# Changing a nanobody against a pseudouridine synthase

The target is a pseudouridine synthase from Cellvibrionaceae, possibly just one domain of the protein.

Target sequence: MTAVLSILSAIETELKSTQLWSEQRPSDEALASSQPFCIDTLTLPQWIQFVLLERLKHMIKLDTPLPAQCGVAPMAEEYFKPTNDGQRLIALLNELDQVLSRQTTR

The site in question combines helical residues, including Trp47, Leu52, Arg55, Leu56 and Met59, with loop residues at Ser34 to Phe37, much of Asp63 to Gly71, and Arg106 at the chain's end.

The binder is a 118-residue nanobody, numbered sequentially rather than by an antibody scheme.

Starting sequence: QVKLEESGGGLVQAGGSLRLSCAASGSTSSIDSMGWFRQAPGKEREFVADIDLGDGSTYYADSVKGRFTIYRDNYKNTVYLQMNSLKPEDTAVYYCNALIEFDLREYWGQGTQVTVSS

Every structure and every verdict on binding here is computed, and none is measured. Each mutant is made from the working design, the best so far, and compared with it. At first that is the starting nanobody, which the prediction cannot place reliably on the target.

## Leu104→Tyr and Arg105→Asp

What are Leu104→Tyr and Arg105→Asp, both in the binder's CDR3 loop, likely to do to binding?

Likely diminish it. They add an aromatic ring and reverse a charge, but neither version has a trustworthy pose, so contacts offer no explanation. The changes are dropped.

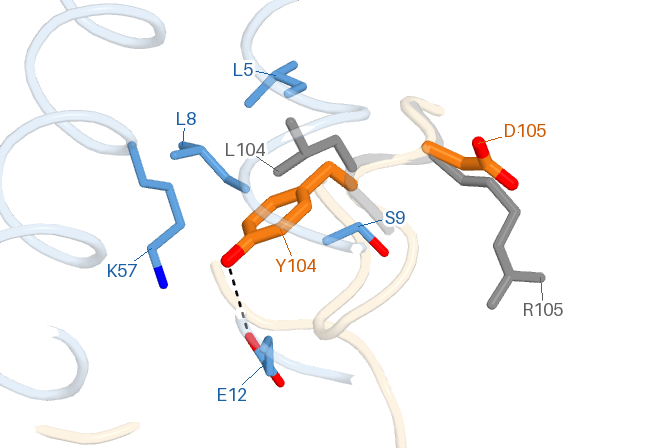
Leu104→Tyr and Arg105→Asp near target Leu5, Leu8, Glu12 and Lys57, with the old binder laid onto the new pose, old side chains gray, new ones orange and target residues blue. Here and below, any dashes link polar atoms that lie close in one sampled model; the text follows the consensus of the predictions, so the two can differ.

## Arg105→Phe

Is the interaction with the target likely to be reinforced by Arg105→Phe?

No, likely undermined. A positive CDR3 side chain becomes a nonpolar ring, and the binder's placement remains uncertain. Arg105 stays.

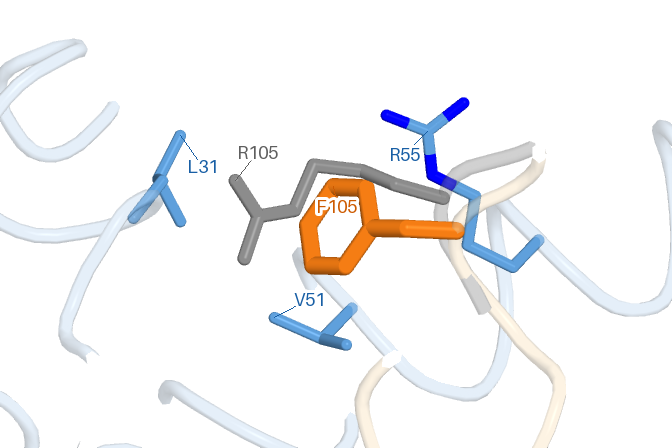
Arg105→Phe near target Leu31, Val51 and Arg55, with the old binder laid onto the new pose.

## Thr58→Arg and Leu104→Arg

Are Thr58→Arg in CDR2 and Leu104→Arg in CDR3 tolerated without loss of affinity?

No, affinity is predicted to fall. Both loops gain positive charge, but with no dependable model the loss cannot be traced to either. Neither change is kept.

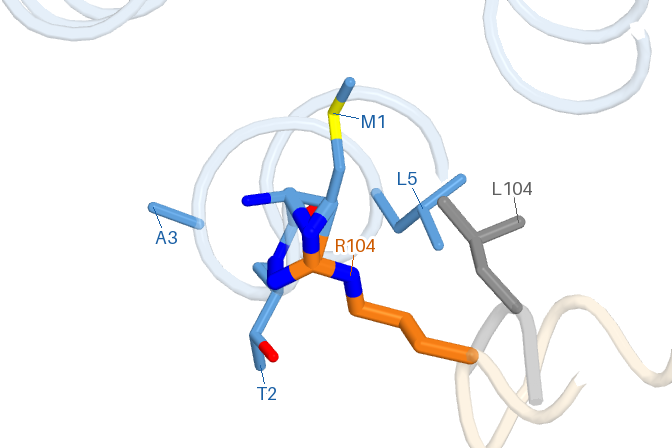
Leu104→Arg near target Met1, Thr2, Ala3 and Leu5, with the old binder laid onto the new pose.

## Asp103→Leu and Arg105→Ser

Is predicted binding preserved, improved, or reduced following Asp103→Leu and Arg105→Ser?

Reduced. CDR3 gives up an acid and a base without settling into a clear position, so the cause is unknown. The working design stands.

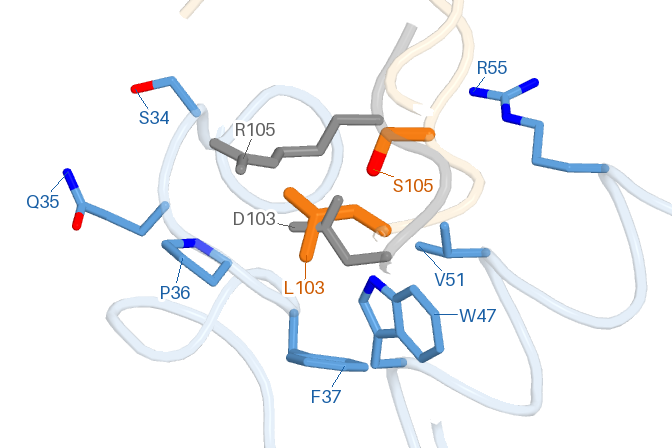
Asp103→Leu and Arg105→Ser with target Ser34 to Phe37, Trp47 and Arg55.

## Asp52→Val and Asp103→Met

Consider Asp52→Val in CDR2 with Asp103→Met in CDR3. Do they raise, lower, or preserve modelled binding?

They lower it. Trading these acids for hydrophobic side chains yields no interface firm enough to interpret, and the mutant is set aside.

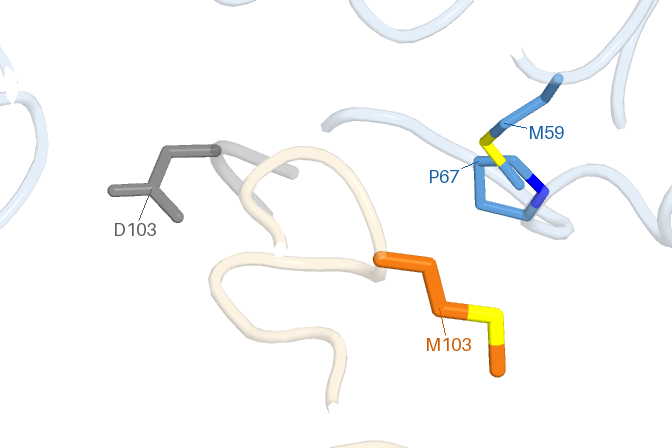
Asp103→Met near target Met59 and Pro67, with the old binder laid onto the new pose.

## Asp103→Pro

What's Asp103→Pro likely to do to binding?

Likely weaken it. Proline removes the charge and restricts the CDR3 backbone, but the pose is too doubtful to show whether either matters. Asp103 remains.

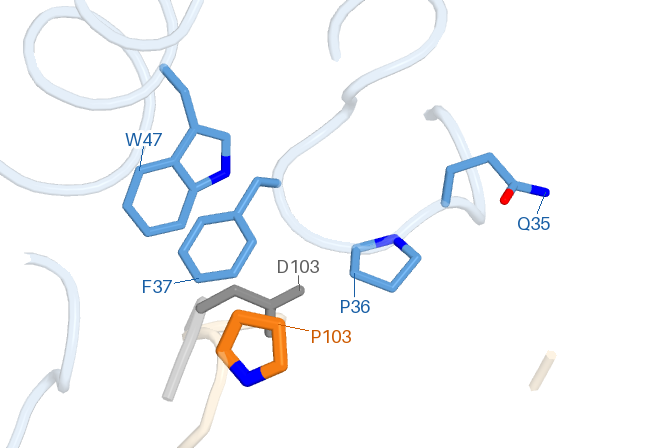
Asp103→Pro with target Gln35, Pro36, Phe37 and Trp47.

## Leu104→Asp and Arg105→Gln

Are Leu104→Asp and Arg105→Gln likely to reinforce the interaction?

No, they likely undermine it. CDR3 becomes more negative and less hydrophobic, again with no credible contacts to examine. The starting sequence is still the working design.

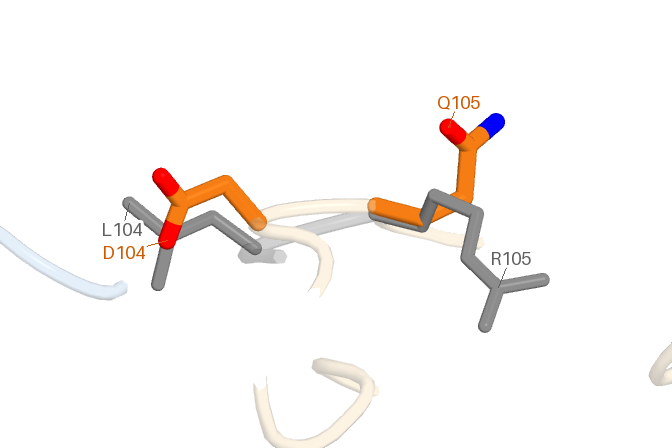
Leu104→Asp and Arg105→Gln, with the old binder laid onto the new pose and no target residue near enough to draw.

## Phe102→Val and Leu104→Ile

Are Phe102→Val and Leu104→Ile tolerated without loss of affinity?

Yes, and predicted affinity even improves greatly. The binder now takes a well-defined position. Its Val102 rests against target Phe37 and forms a backbone-to-backbone hydrogen bond with Gly71. Its Ile104 nestles among target Arg55, Leu56, Met59, Pro67 and Cys70, with its backbone hydrogen-bonded to Arg55.

That largely nonpolar patch suits an aliphatic side chain, and a smaller residue at 102 may let CDR3 lie closer to the target. This mutant cannot divide the credit between the changes. It becomes the working design.

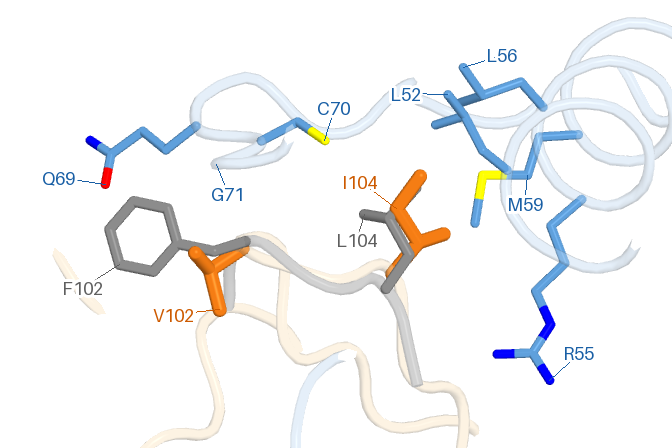
Phe102→Val and Leu104→Ile with target Leu52, Arg55, Leu56, Met59, Cys70 and Gly71.

## Asp103→Thr and Arg105→Lys

Is predicted binding preserved, improved, or reduced following Asp103→Thr and Arg105→Lys?

Sharply reduced. Binder Asp103 lies against target Phe37 and hydrogen-bonds to its backbone, whereas threonine touches Pro36 and Phe37 without that bond. Binder Arg105 leans on target Pro36 and bonds to the Ser34 backbone, whereas lysine reaches the Ser33 backbone and brings its positive charge close to Arg55.

Binder Glu101 also loses its bond to the target's Gln69 backbone. Lost bonds and charge repulsion may both contribute, and neither change is kept.

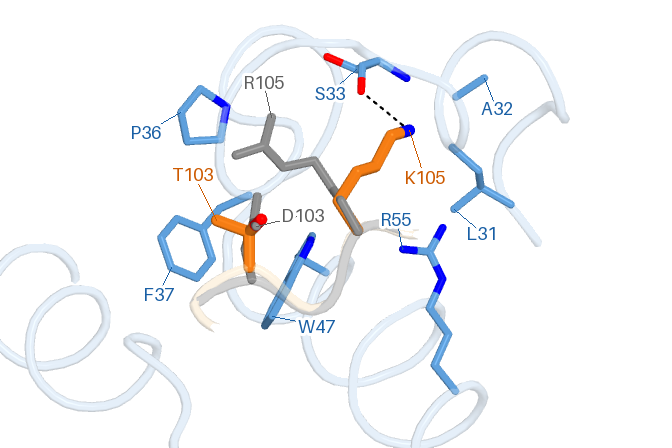
Asp103→Thr and Arg105→Lys with target Ser33, Pro36, Phe37, Trp47 and Arg55.

## Asp50→Glu and Asp103→Gly

Consider Asp50→Glu with Asp103→Gly. Do they raise, lower, or preserve expected binding?

They lower it greatly, and the pose becomes unreliable. In the working design, CDR2's Asp50 touches target Pro65 and forms a salt bridge with Arg106. Glutamate keeps the charge but lengthens its reach, while glycine at 103 has no side chain to offer target Phe37. Either could be responsible, and both aspartates stay.

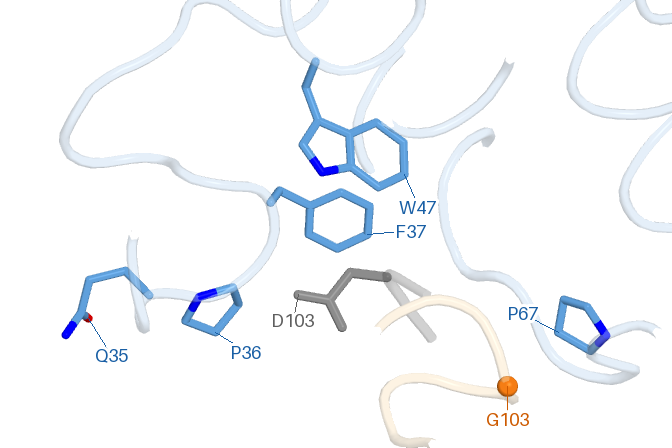
Asp103→Gly near target Pro36, Phe37, Trp47 and Pro67, with the mutant laid onto the earlier design's pose.

## Asp103→Ser

What's Asp103→Ser likely to do to binding?

Likely diminish it severely. This change alone leaves the binder without a secure placement, which singles out Asp103 as important. Serine is shorter and uncharged, and probably cannot reproduce aspartate's hydrogen bond to the target's Phe37 backbone or its fit against that residue. The mutant is discarded.

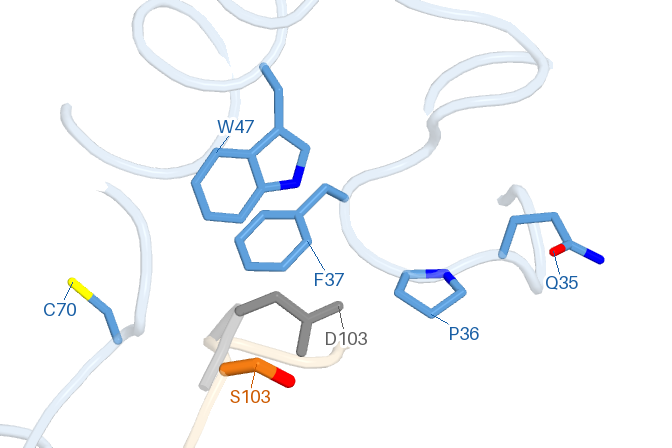
Asp103→Ser with target Gln35, Pro36, Phe37, Trp47 and Cys70.

## Glu101→Asp and Asp103→Thr

Is the interaction likely to be reinforced by Glu101→Asp and Asp103→Thr?

No, likely badly undermined, with no clear pose remaining. Binder Glu101 lies along target Pro67 and hydrogen-bonds to the backbone of Ala68 and Gln69, which a shorter acid may fail to reach. But replacing Asp103 could account for the loss by itself, so this says little about position 101. Both changes are dropped.

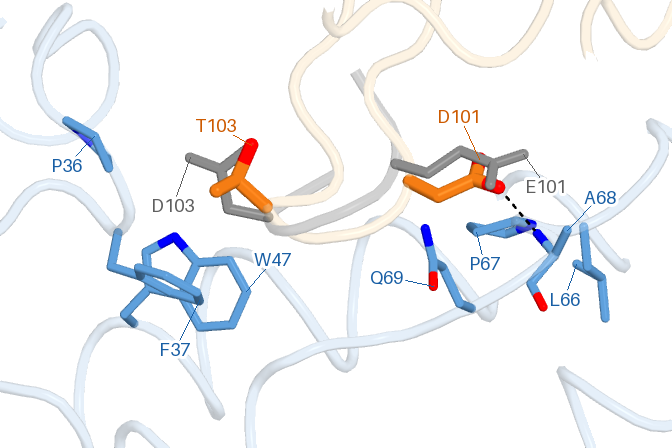
Glu101→Asp and Asp103→Thr with target Pro36, Phe37, Pro67, Ala68 and Gln69.

## Tyr59→Gly

Is Tyr59→Gly, in CDR2, tolerated without loss of affinity?

No, some predicted affinity is lost. The binder's tyrosine sits against target Pro65 and Arg106, while glycine makes no lasting contact. Aromatic rings pair well with proline and arginine, so the missing surface is a plausible cause. Tyr59 is retained.

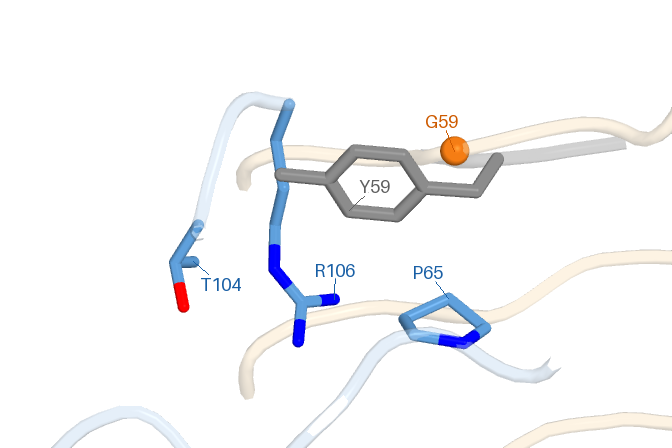
Tyr59→Gly with target Pro65, Thr104 and Arg106.

## Val102→Asp

Is predicted binding preserved, improved, or reduced following Val102→Asp?

Heavily reduced, and the binder's position is no longer clear. Valine touches target Phe37 while its backbone pairs with Gly71. Aspartate would put a negative charge beside that ring and the target's backbone carbonyls, probably with nothing to offset it. Val102 stays in the working design.

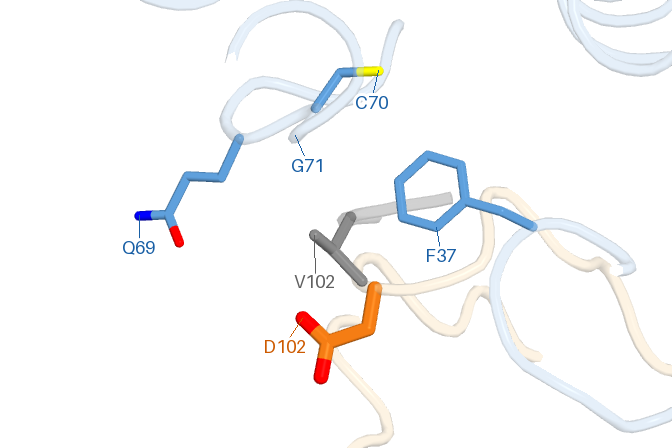
Val102→Asp near target Phe37, Gln69, Cys70 and Gly71, with the mutant laid onto the earlier design's pose.

## Leu99→Trp

Consider Leu99→Trp, early in CDR3. Does it raise, lower, or preserve modelled binding?

It lowers it steeply. The binder's leucine only grazes target Met59 and Pro67, yet with tryptophan no convincing complex forms. The large ring may crowd the interface or reshape CDR3, since a light contact need not mean spare room. Leu99 is kept.

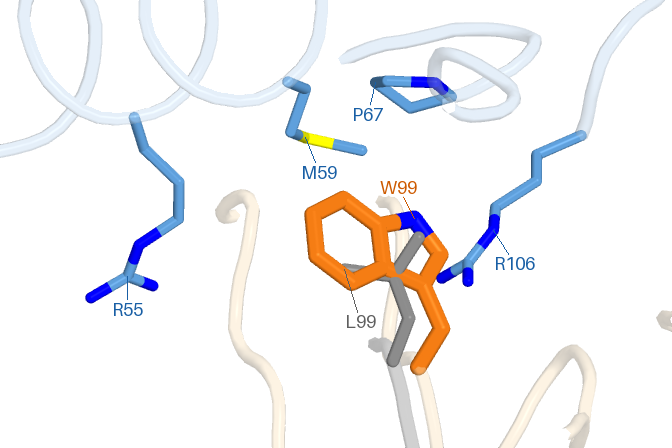
Leu99→Trp with target Arg55, Met59, Pro67 and Arg106.

## Glu101→Trp and Ile104→Leu

What are Glu101→Trp and Ile104→Leu likely to do to binding?

Likely enhance it. Binder Trp101 gives up glutamate's hydrogen bonds to the target backbone and lies across Pro67 and Ala68, a nonpolar surface suited to a broad ring. Leu104, the starting residue restored, keeps its backbone bond to target Arg55 and its contacts with Arg55, Leu56 and Pro67, but touches Leu52 in place of Met59 and Cys70.

Elsewhere, binder Glu106 gains a salt bridge with target Arg55, while binder Gln1 and Arg105 lose their contacts with Ser34. The new packing and salt bridge may outweigh the losses, though neither change can be credited alone. Both enter the working design.

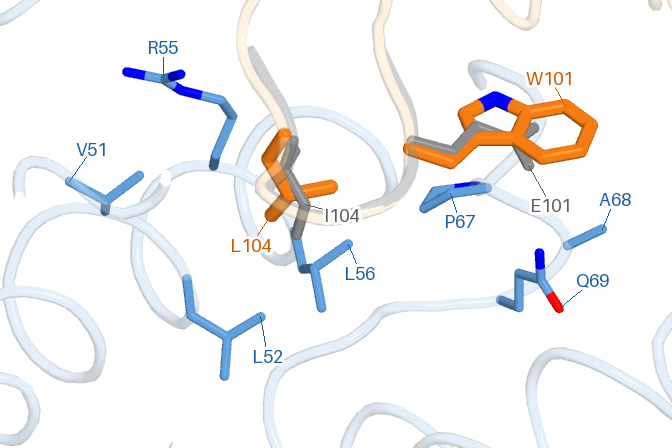
Glu101→Trp and Ile104→Leu with target Leu52, Arg55, Leu56, Pro67, Ala68 and Gln69.

## Val102→Phe and Asp103→Glu

Are Val102→Phe and Asp103→Glu likely to reinforce the interaction?

No, they likely undermine it considerably. Binder Phe102 keeps the contact with target Phe37 and the backbone bond to Gly71, and now presses against Gly71 too. Glu103 still bonds to the target's Phe37 backbone and also touches Pro36. Binder Arg105 leaves Pro36 for the backbone of Ser33 and Gln35, and Leu104 picks up Cys70.

These contacts do not explain so large a drop. The bigger side chains may strain the loop, but that is conjecture. The working design is unchanged.

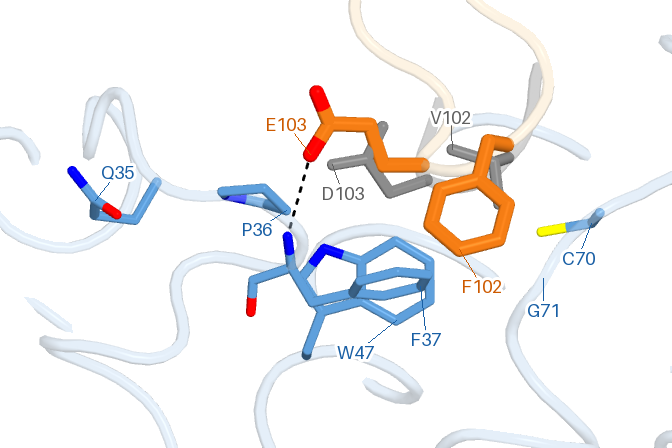
Val102→Phe and Asp103→Glu with target Pro36, Phe37, Trp47, Cys70 and Gly71.

## Tyr59→His and Trp101→Val

Are Tyr59→His and Trp101→Val tolerated without loss of affinity?

No, predicted affinity falls a long way. Binder His59 still touches target Pro65 and hydrogen-bonds to the Thr105 backbone, but loses tyrosine's packing against Thr105 and Arg106. Val101 reaches target Pro67 but not Ala68. Binder Asp50 also slips off Pro65, although Arg105 regains its bond to Ser34.

Both replacements are smaller and probably cover less of the target, with the share of each unknown. Neither is carried forward.

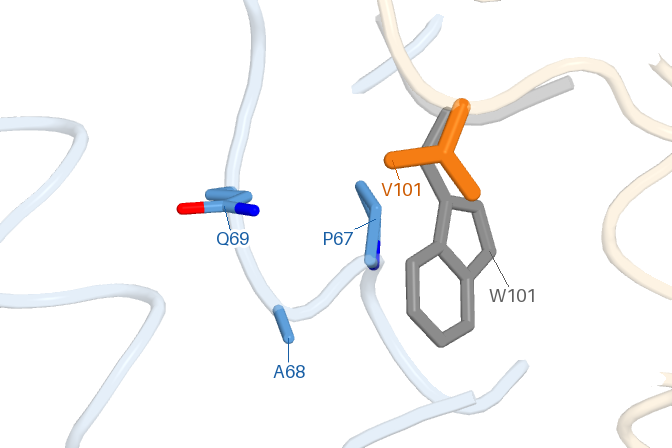
Trp101→Val with target Pro67, Ala68 and Gln69.

## Val102→Asn

Is predicted binding preserved, improved, or reduced following Val102→Asn?

Improved. Binder Asn102 keeps valine's contact with target Phe37 and its backbone pairing with Gly71, and adds a side-chain hydrogen bond to the Gly71 backbone. Binder Arg105 also bonds to the target's Ser34 backbone again.

Asparagine is about the size of aspartate, but is neutral and can donate a hydrogen bond. That suggests the trouble with Asp102 is its charge or lack of a donor, and that polarity itself is acceptable here. The change is kept.

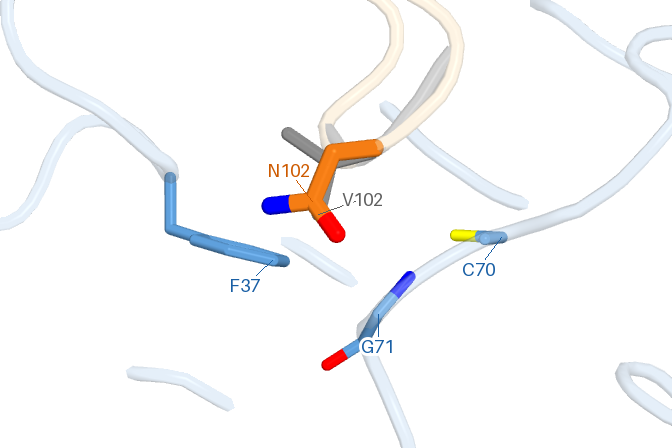
Val102→Asn with target Phe37, Cys70 and Gly71.

## The resulting design

The Val102→Asn mutant is the best overall. It has a confidently modelled interface and is predicted to bind far better than the starting nanobody, from which it differs only by Glu101→Trp and Phe102→Asn.

Final sequence: QVKLEESGGGLVQAGGSLRLSCAASGSTSSIDSMGWFRQAPGKEREFVADIDLGDGSTYYADSVKGRFTIYRDNYKNTVYLQMNSLKPEDTAVYYCNALIWNDLREYWGQGTQVTVSS

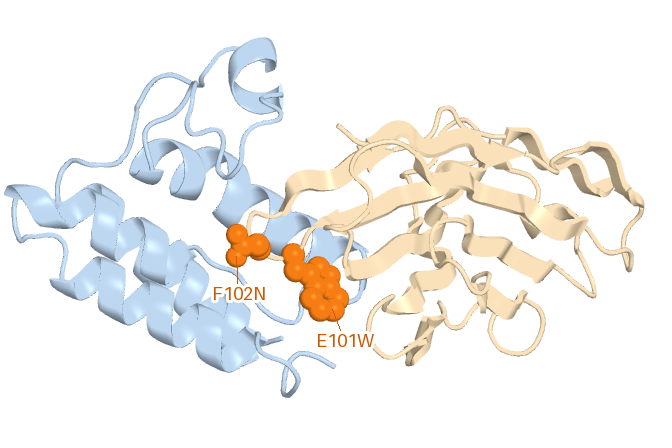
The whole final complex, with the target pale blue, the binder pale orange and the side chains that differ from the start as orange spheres.

## What does this target want from a binder?

The predictions favor an interface carried by CDR3, which combines close packing with hydrogen bonds to the target's loop backbone. At binder position 102 they favor a compact, uncharged residue beside target Phe37, best of all an asparagine that bonds to Gly71. At 103 they favor aspartate, bonded to the target's Phe37 backbone. Every mutant replacing it fares worse, though most carry another change too.

Around this core, the favored design has tryptophan at 101 over target Pro67 and Ala68, and an aliphatic residue at 104 against the helix bearing Leu52, Arg55 and Leu56. Those choices rest on paired changes and are less certain. Binder Leu99 meets target Met59, Arg105 meets Ser34 and Pro36, and Glu106 pairs with Arg55.

Outside CDR3, the predictions favor keeping the binder's Tyr59 ring against target Pro65 and Arg106. Binder Asp50 and framework Phe37 and Phe47 cover target Thr64 and Pro65, and binder Glu44 forms a salt bridge with Lys61, though none of these is tested alone.

The predictions argue against a bulky ring at binder position 99, a negative charge at 102, stripping the side chain from 59, and replacing Asp103. More tentatively, they disfavor enlarging 102 and 103 together or bringing a positive charge close to target Arg55.